# Mutating a nanobody against a DUF6378 domain-containing protein

The target is a DUF6378 domain-containing protein.

Target sequence: MSGETMLRHAASVVAERRKIYGEPAAAMAVVARRWSITLGRPITPAEVVLCLIDLKLARLGHDPKHQDSILDIAGYAAVLQEVGR

Starting nanobody sequence: EVQLVESGGGLVQPGGSLRLSCAASGFEIEWRDMYWVRQAPGKGLEWVSEIAYADGSTKYPQSVRGRFTISRDNAKNTLYLQMNSLRPEDTAVYYCAKHEPTGWFFGLSGGPLVRGQGTLVTVSS

All structures and effects on binding described here come from calculation, not from measurement.

## Round 1: Gly26 to Asp

Gly26, in the nanobody's CDR1 loop, hydrogen-bonds through its backbone to target Lys19. Mutating it to Asp is predicted to be neutral.

The new side chain rests against target Lys19 and forms a salt bridge in place of the backbone bond, so one polar interaction probably just pays for the loss of another. The starting design remains the parent sequence, the best so far and the basis for the next round.

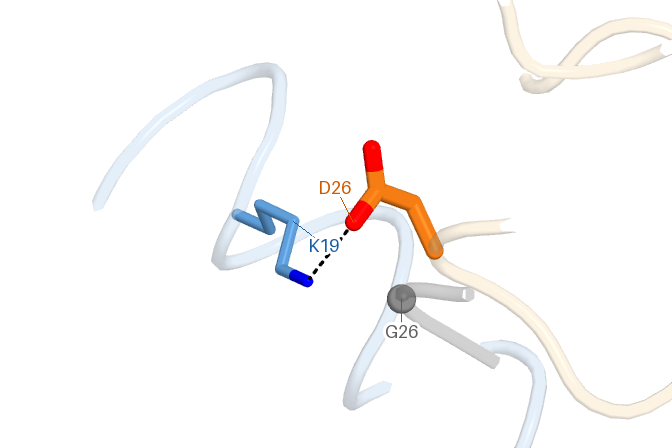
Gly26 to Asp beside target Lys19, with the old residue in gray, the new one in orange and the target in blue. Each close-up shows one of several predicted models, with close polar atoms joined by dashes; only those that persist from model to model count as bonds in the text.

## Round 2: Gly107 to Tyr

In CDR3, Gly107 makes backbone hydrogen bonds to target Arg17 and Tyr76. With Tyr in its place, the nanobody is predicted to bind far worse.

No reliable model of the complex emerges, so the new contacts are unknown. A large ring may not fit where the loop runs so close to the target. The parent sequence is unchanged.

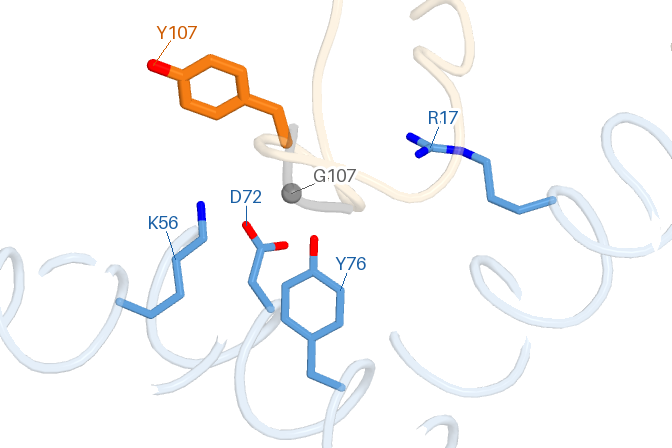
Gly107 to Tyr, with target Arg17, Lys56, Asp72 and Tyr76.

## Round 3: Glu28 to Gln and Trp31 to Tyr

Two CDR1 residues change together. Glu28 only grazes target Ser12, while Trp31 lies against target Arg8 and makes a backbone hydrogen bond to His9. The pair is strongly disfavored by the calculation and is dropped.

The variant cannot be placed on the target with confidence. Losing the broad indole ring is a plausible cause, but the effects of the two mutations cannot be separated.

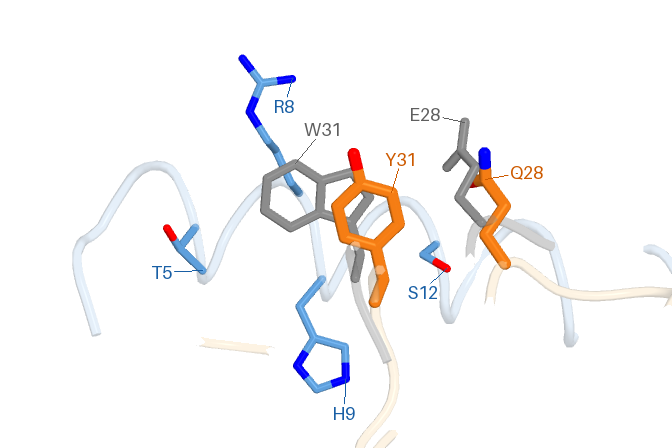
Trp31 to Tyr and Glu28 to Gln, with target Thr5, Arg8, His9 and Ser12.

## Round 4: Arg32 to Gly

Arg32 of CDR1 hydrogen-bonds to target Ser12, touches Val13 and forms a salt bridge with Glu16. Replacing it with Gly is predicted to weaken binding greatly.

The resulting binding mode is uncertain. Glycine has no side chain to make any of these contacts and may also loosen the loop, either of which could explain the loss. Arg32 stays.

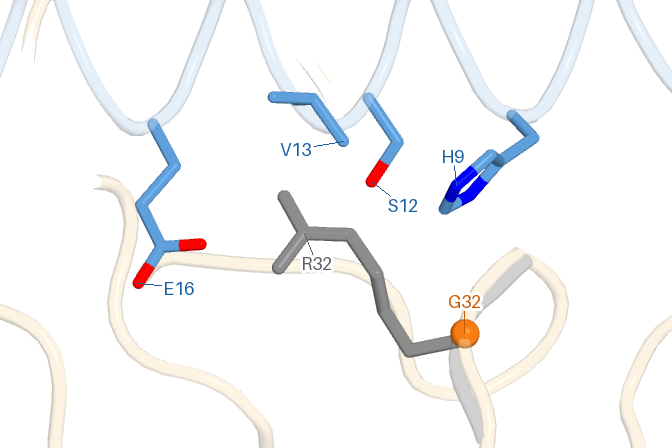
Arg32 to Gly, overlaid on the parent's pose, with target His9, Ser12, Val13 and Glu16.

## Round 5: Phe106 to Ser and Gly107 to Asp

Binder Phe106 brushes target Tyr76, and the backbone of its neighbor Gly107 bonds to target Arg17 and Tyr76. The double mutant is predicted to bind worse and is set aside.

It yields no trustworthy structure. An Asp at 107 might crowd the interface or be repelled by nearby target Asp72, though this round cannot assign the cost to either mutation.

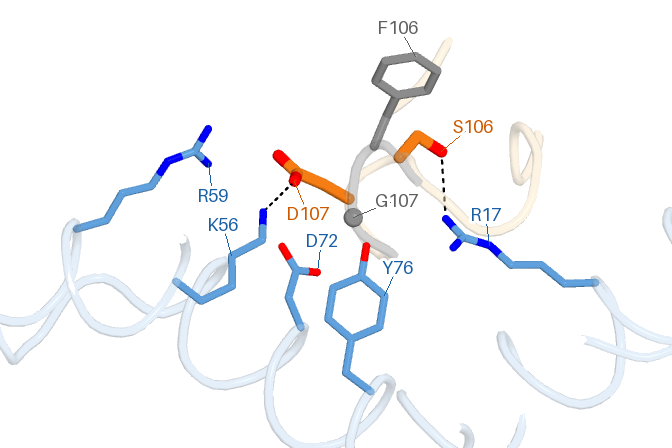
Gly107 to Asp and Phe106 to Ser, with target Arg17, Lys56, Arg59, Asp72 and Tyr76.

## Round 6: Gly107 to Pro and Leu108 to Phe

Binder Gly107, bonded to target Arg17 and Tyr76, now changes along with Leu108. The leucine sits among target Val13, Arg17, Gly75 and Tyr76, with backbone bonds to Arg17 and Asp72. This combination is predicted to strengthen binding and becomes the parent sequence.

Phe108 keeps the leucine's packing partners and adds target Leu71 and Asp72. The backbone bonds from 107 to target Tyr76 and from 108 to Arg17 disappear, but binder Thr102 and Phe106 now bond to that arginine. The larger ring probably fills the space between the target helices better, while proline may stiffen the loop. Either or both could be responsible.

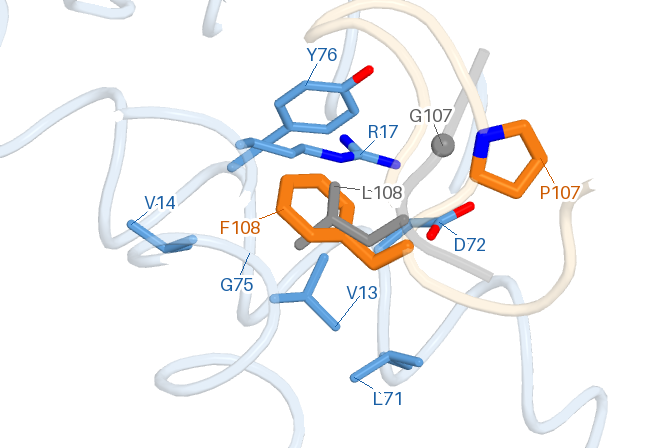
Leu108 to Phe and Gly107 to Pro, with target Val13, Val14, Arg17, Leu71, Asp72, Gly75 and Tyr76.

## Round 7: Phe106 to Ser

In the new parent sequence, Phe106 engages the target only through a backbone hydrogen bond to Arg17. On its own, the mutation to Ser is predicted to be beneficial, and it is carried forward.

Ser106 makes the same bond, so the contacts do not explain the gain. A small polar residue may suit this spot better than a hydrophobic ring with little to cover. The result also hints that Asp107 was the burden in round 5, although the surrounding loop differed.

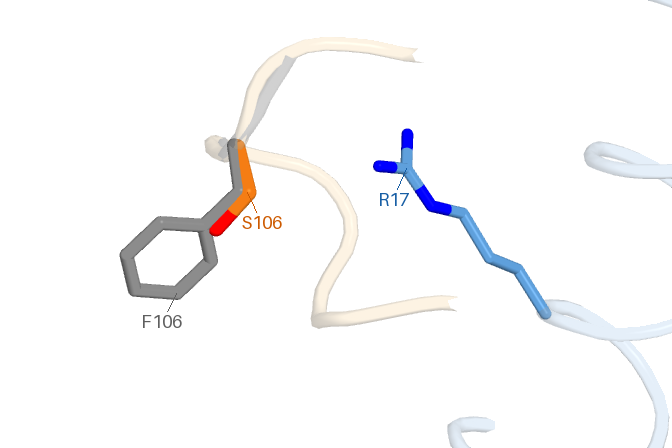
Phe106 to Ser beside target Arg17.

## Round 8: Trp31 to Pro and Ser106 to Asp

Binder Trp31 now rests on target Thr5 and Arg8 and bonds through its backbone to His9, while binder Ser106 bonds to target Arg17. Changing both is computed to be highly unfavorable, and neither mutation is kept.

The backbone bonds survive. Pro31 touches target Arg8 and Ser12 but not Thr5, and binder Glu30 gains a salt bridge to target Arg8. The cost may come from the missing indole, proline's constraint on CDR1 or the new charge in CDR3.

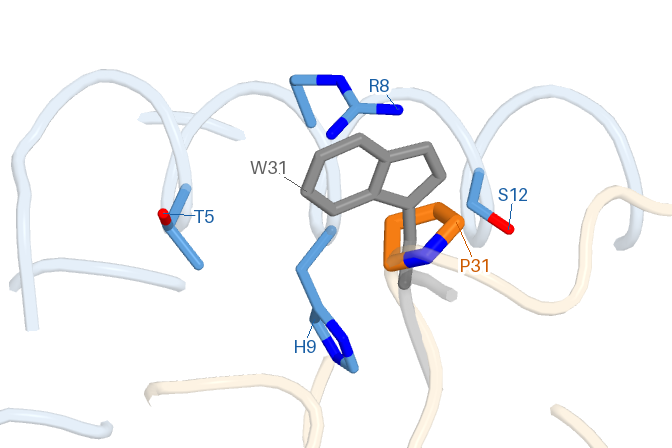
Trp31 to Pro, with target Thr5, Arg8, His9 and Ser12.

## Round 9: Arg32 to Ile

Ile replaces binder Arg32, which hydrogen-bonds to target Ser12 and pairs with Glu16. The calculation strongly disfavors the change, so the parent sequence stands.

Ile32 touches only target His9, and binder Phe108 loses a backbone bond to that histidine. Together with round 4, this suggests that the position needs arginine's reach, charge and hydrogen bonding, which hydrophobic bulk cannot supply.

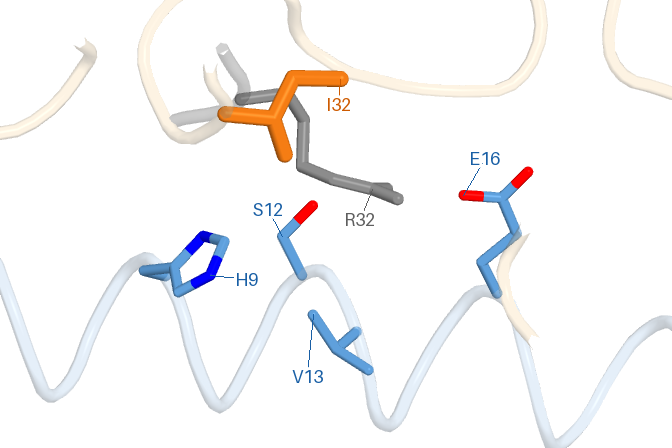
Arg32 to Ile, with target His9, Ser12, Val13 and Glu16.

## Round 10: Gly103 to Asp

Gly103 in CDR3 makes a backbone hydrogen bond to target Arg17. The Asp variant is predicted to bind about as well as the parent sequence.

Asp103 preserves the bond and adds contact with target Tyr21, while binder Phe105 loses touch with target Leu52. These changes may roughly cancel. Gly103 is retained.

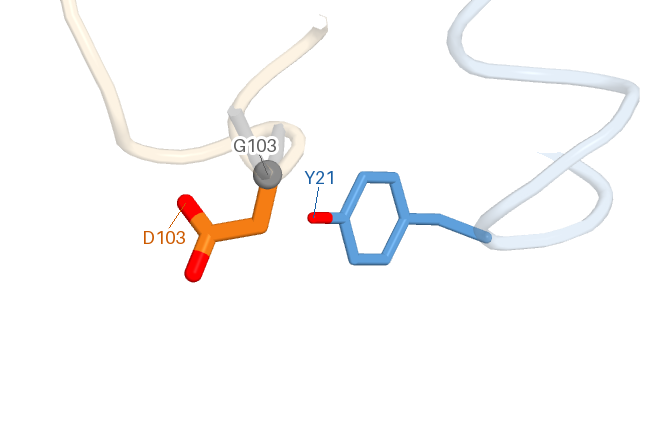
Gly103 to Asp beside target Tyr21.

## Round 11: Pro101 to Tyr and Phe108 to Asp

Binder Pro101 leans on target Glu16 and Ile20. Binder Phe108 nestles among target Val13, Val14, Arg17, Leu71, Asp72, Gly75 and Tyr76. Mutating both is predicted to be severely deleterious, and the variant is discarded.

The calculation finds no dependable bound arrangement. Asp108 would put a negative charge into a largely nonpolar site beside target Asp72, a likely penalty, though the bulk of Tyr101 could also contribute.

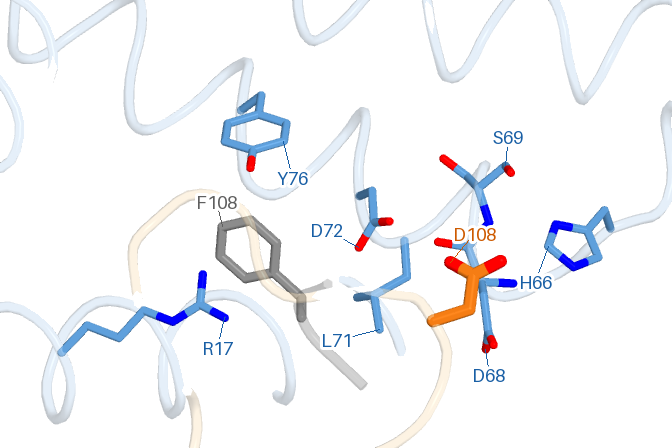
Phe108 to Asp, overlaid on the parent's pose, with target Arg17, His66, Asp68, Ser69, Leu71, Asp72 and Tyr76.

## Round 12: Tyr53 to Thr

Tyr53 in CDR2 covers target Met1, Thr5 and His9. Thr at this position is predicted to weaken binding and is not adopted.

The shorter side chain reaches only target His9. Backbone bonds also vanish from binder Gly26 to target Lys19, and from binder Trp31 and Phe108 to target His9. The ring therefore seems to help seat the other loops as well.

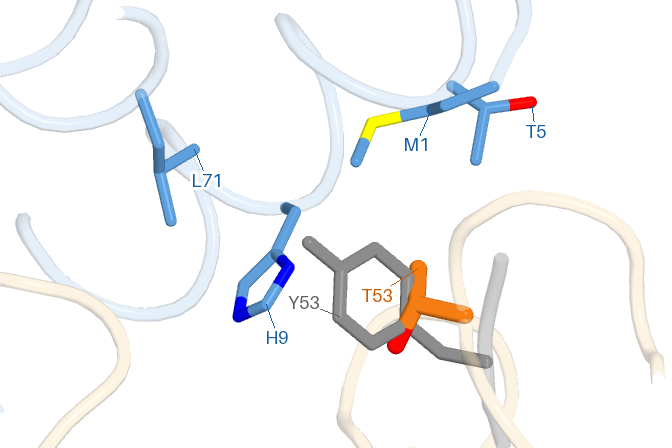
Tyr53 to Thr, with target Met1, Thr5, His9 and Leu71.

## Round 13: Tyr53 to Gln

The same binder tyrosine, lying over target Met1, Thr5 and His9, now becomes Gln. This variant is predicted to bind much worse, so Tyr53 remains.

Gln53 hydrogen-bonds to the backbone of target Thr5 and to His9, which it also touches, but binder Trp31 and Phe108 again lose their bonds to the histidine. New hydrogen bonds must compete with water, and here they apparently cannot replace aromatic packing.

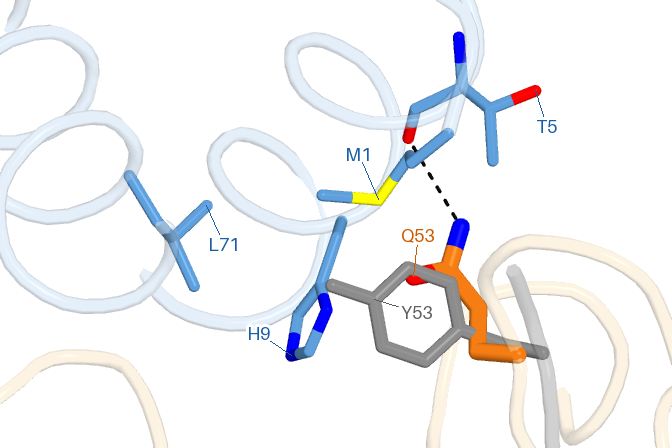
Tyr53 to Gln, with target Met1, Thr5, His9 and Leu71.

## Round 14: Thr102 to Gly and Ser106 to Gly

Both of these CDR3 residues hydrogen-bond to target Arg17 through their backbones. Removing their side chains is favored by the calculation, and the double mutant becomes the parent sequence.

Both glycines keep the bonds, and binder Ser109 loses a hydrogen bond to target Asp68, so the contacts offer no clear reason for the gain. Glycine at one or both positions may let the loop curl around target Arg17 with less strain.

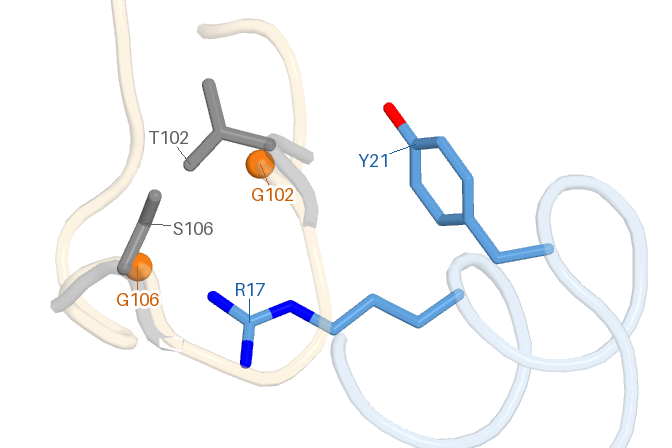
Thr102 to Gly and Ser106 to Gly, with target Arg17 and Tyr21.

## Round 15: Glu28 to Asn and Phe108 to Asn

Binder Glu28 scarcely reaches target Ser12, whereas binder Phe108 is surrounded by target Val13, Arg17, Leu71, Asp72, Gly75 and Tyr76. Asn at both positions is computed to be very unfavorable, leaving the parent sequence as it is.

Asn28 makes no lasting contact. Asn108 hydrogen-bonds to target Arg17 and Asp72 but gives up the ring's packing, and CDR2 loses some contact with target Met1 and Thr5. The missing ring is the likelier cause, although it is not tested alone.

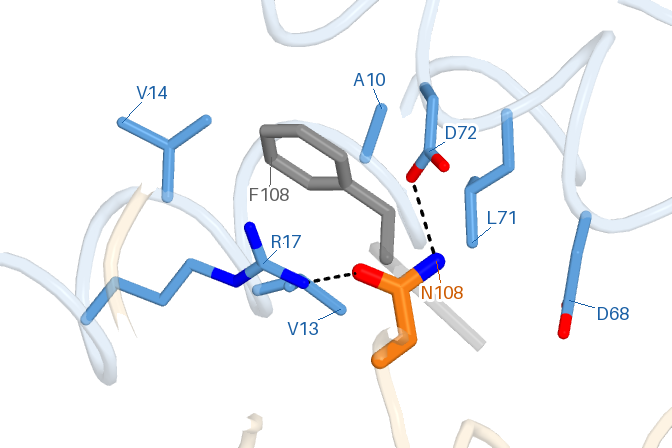
Phe108 to Asn, with target Ala10, Val13, Val14, Arg17, Asp68, Leu71 and Asp72.

## Round 16: Gly26 to Glu and Pro107 to Gln

Binder Gly26 and Pro107 make backbone bonds to target Lys19 and Arg17, respectively. Together, the mutations are predicted to be deleterious, and they are left behind.

Glu26 forms a salt bridge with target Lys19, and Gln107 keeps the backbone bond. However, binder Val2 parts from target Glu16, as does binder Pro101 from target Ile20. Since an acid at 26 was computed to be neutral in round 1, losing proline's rigidity is a reasonable but unproven explanation.

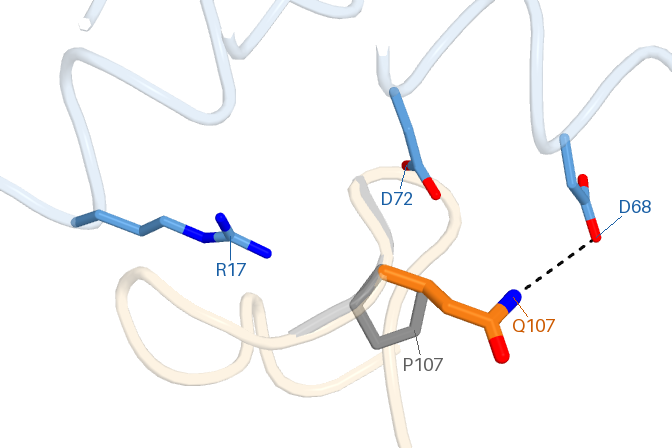
Pro107 to Gln, with target Arg17, Asp68 and Asp72.

## Round 17: Gly106 to Asp and Phe108 to His

The backbone of binder Gly106 bonds to target Arg17, and binder Phe108 spans the target helices from Val13 and Arg17 to Leu71 and Tyr76. The new pair is predicted to weaken binding sharply and is not retained.

Asp106 has no stable partner. His108 contacts and hydrogen-bonds to target Asp68 and Asp72, leaving the nonpolar surface. A polar ring thus appears a poor substitute for Phe, though Asp106 may share the cost.

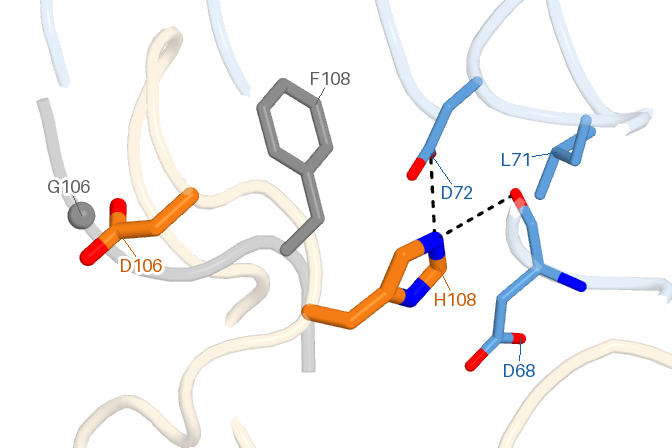
Phe108 to His and Gly106 to Asp, with the parent overlaid on the new pose beside target Asp68, Leu71 and Asp72.

## Round 18: Trp31 to Phe and Phe108 to Leu

Binder Trp31 lies on target Thr5 and Arg8, and binder Phe108 fills its site between target Val13 and Tyr76. With smaller hydrophobic residues at both positions, the nanobody is predicted to bind worse. The parent sequence holds.

Phe31 touches target Arg8, His9 and Ser12 but loses Thr5. Leu108 reaches only target Val13, Asp68 and Leu71. Reduced packing at either site probably outweighs the new polar contacts from binder Glu28 and Glu30 to target Ser12 and Arg8.

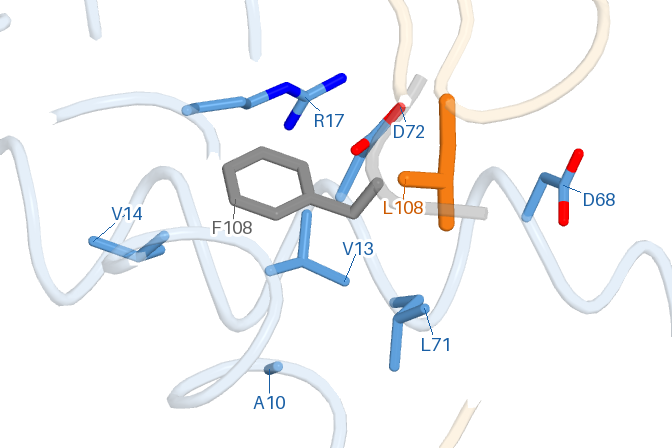
Phe108 to Leu, with target Ala10, Val13, Val14, Arg17, Asp68, Leu71 and Asp72.

## Round 19: Pro101 to Lys

Binder Pro101 sits against target Glu16 and Ile20, with a backbone bond to Arg17. Lys here is heavily disfavored by the calculation, so proline stays.

Lys101 keeps those contacts and adds target Tyr21, which binder Gly102 and Trp104 now also reach, while binder Gly26 loses its bond to target Lys19. These shifts hardly explain so large an effect. Proline may hold CDR3 in shape, and a positive charge near target Arg17 may be costly.

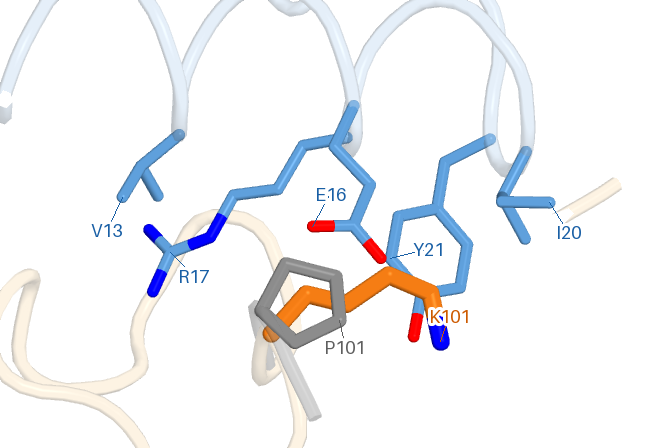
Pro101 to Lys, with target Val13, Glu16, Arg17, Ile20 and Tyr21.

## The final design

The best of the series is the parent sequence from round 14, which differs from the start by Thr102 to Gly, Phe106 to Gly, Gly107 to Pro and Leu108 to Phe. It is predicted to bind far better than the starting nanobody, and its interface is modelled with confidence.

Final sequence: EVQLVESGGGLVQPGGSLRLSCAASGFEIEWRDMYWVRQAPGKGLEWVSEIAYADGSTKYPQSVRGRFTISRDNAKNTLYLQMNSLRPEDTAVYYCAKHEPGGWFGPFSGGPLVRGQGTLVTVSS

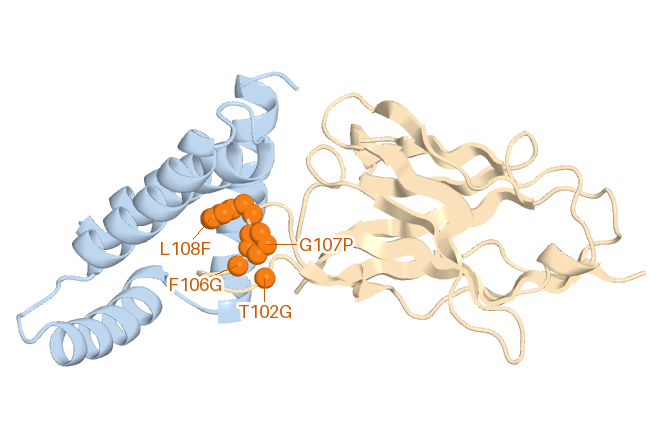
The final complex, with the target in pale blue, the nanobody in pale orange and the side chains that differ from the start as orange spheres.

## What this target wants from a binder

The predictions favor a CDR3 that surrounds target Arg17 with backbone hydrogen bonds, using Pro at 101 and 107 and Gly at 102 and 106. Position 103 accepts Gly or Asp. Large nonpolar side chains supply the packing. Phe108 sits between the target helices, though its contribution is inferred from paired mutations. Trp104 and Phe105, never varied here, cover the target surface around Val14, Ala27, Met28 and Val79.

Outside CDR3, the calculations favor Arg32 facing target Ser12 and Glu16, Tyr53 over target Met1, Thr5 and His9, and probably Trp31 against target Arg8. Binder Lys98, also unvaried, adds a salt bridge to target Glu16.

The predictions argue against polar residues at 108, Tyr at 107, Lys at 101, and removal of the arginine at 32 or the ring at 53. Added salt bridges and hydrogen bonds do not by themselves improve predicted binding, so preserving aromatic packing and loop shape should come first.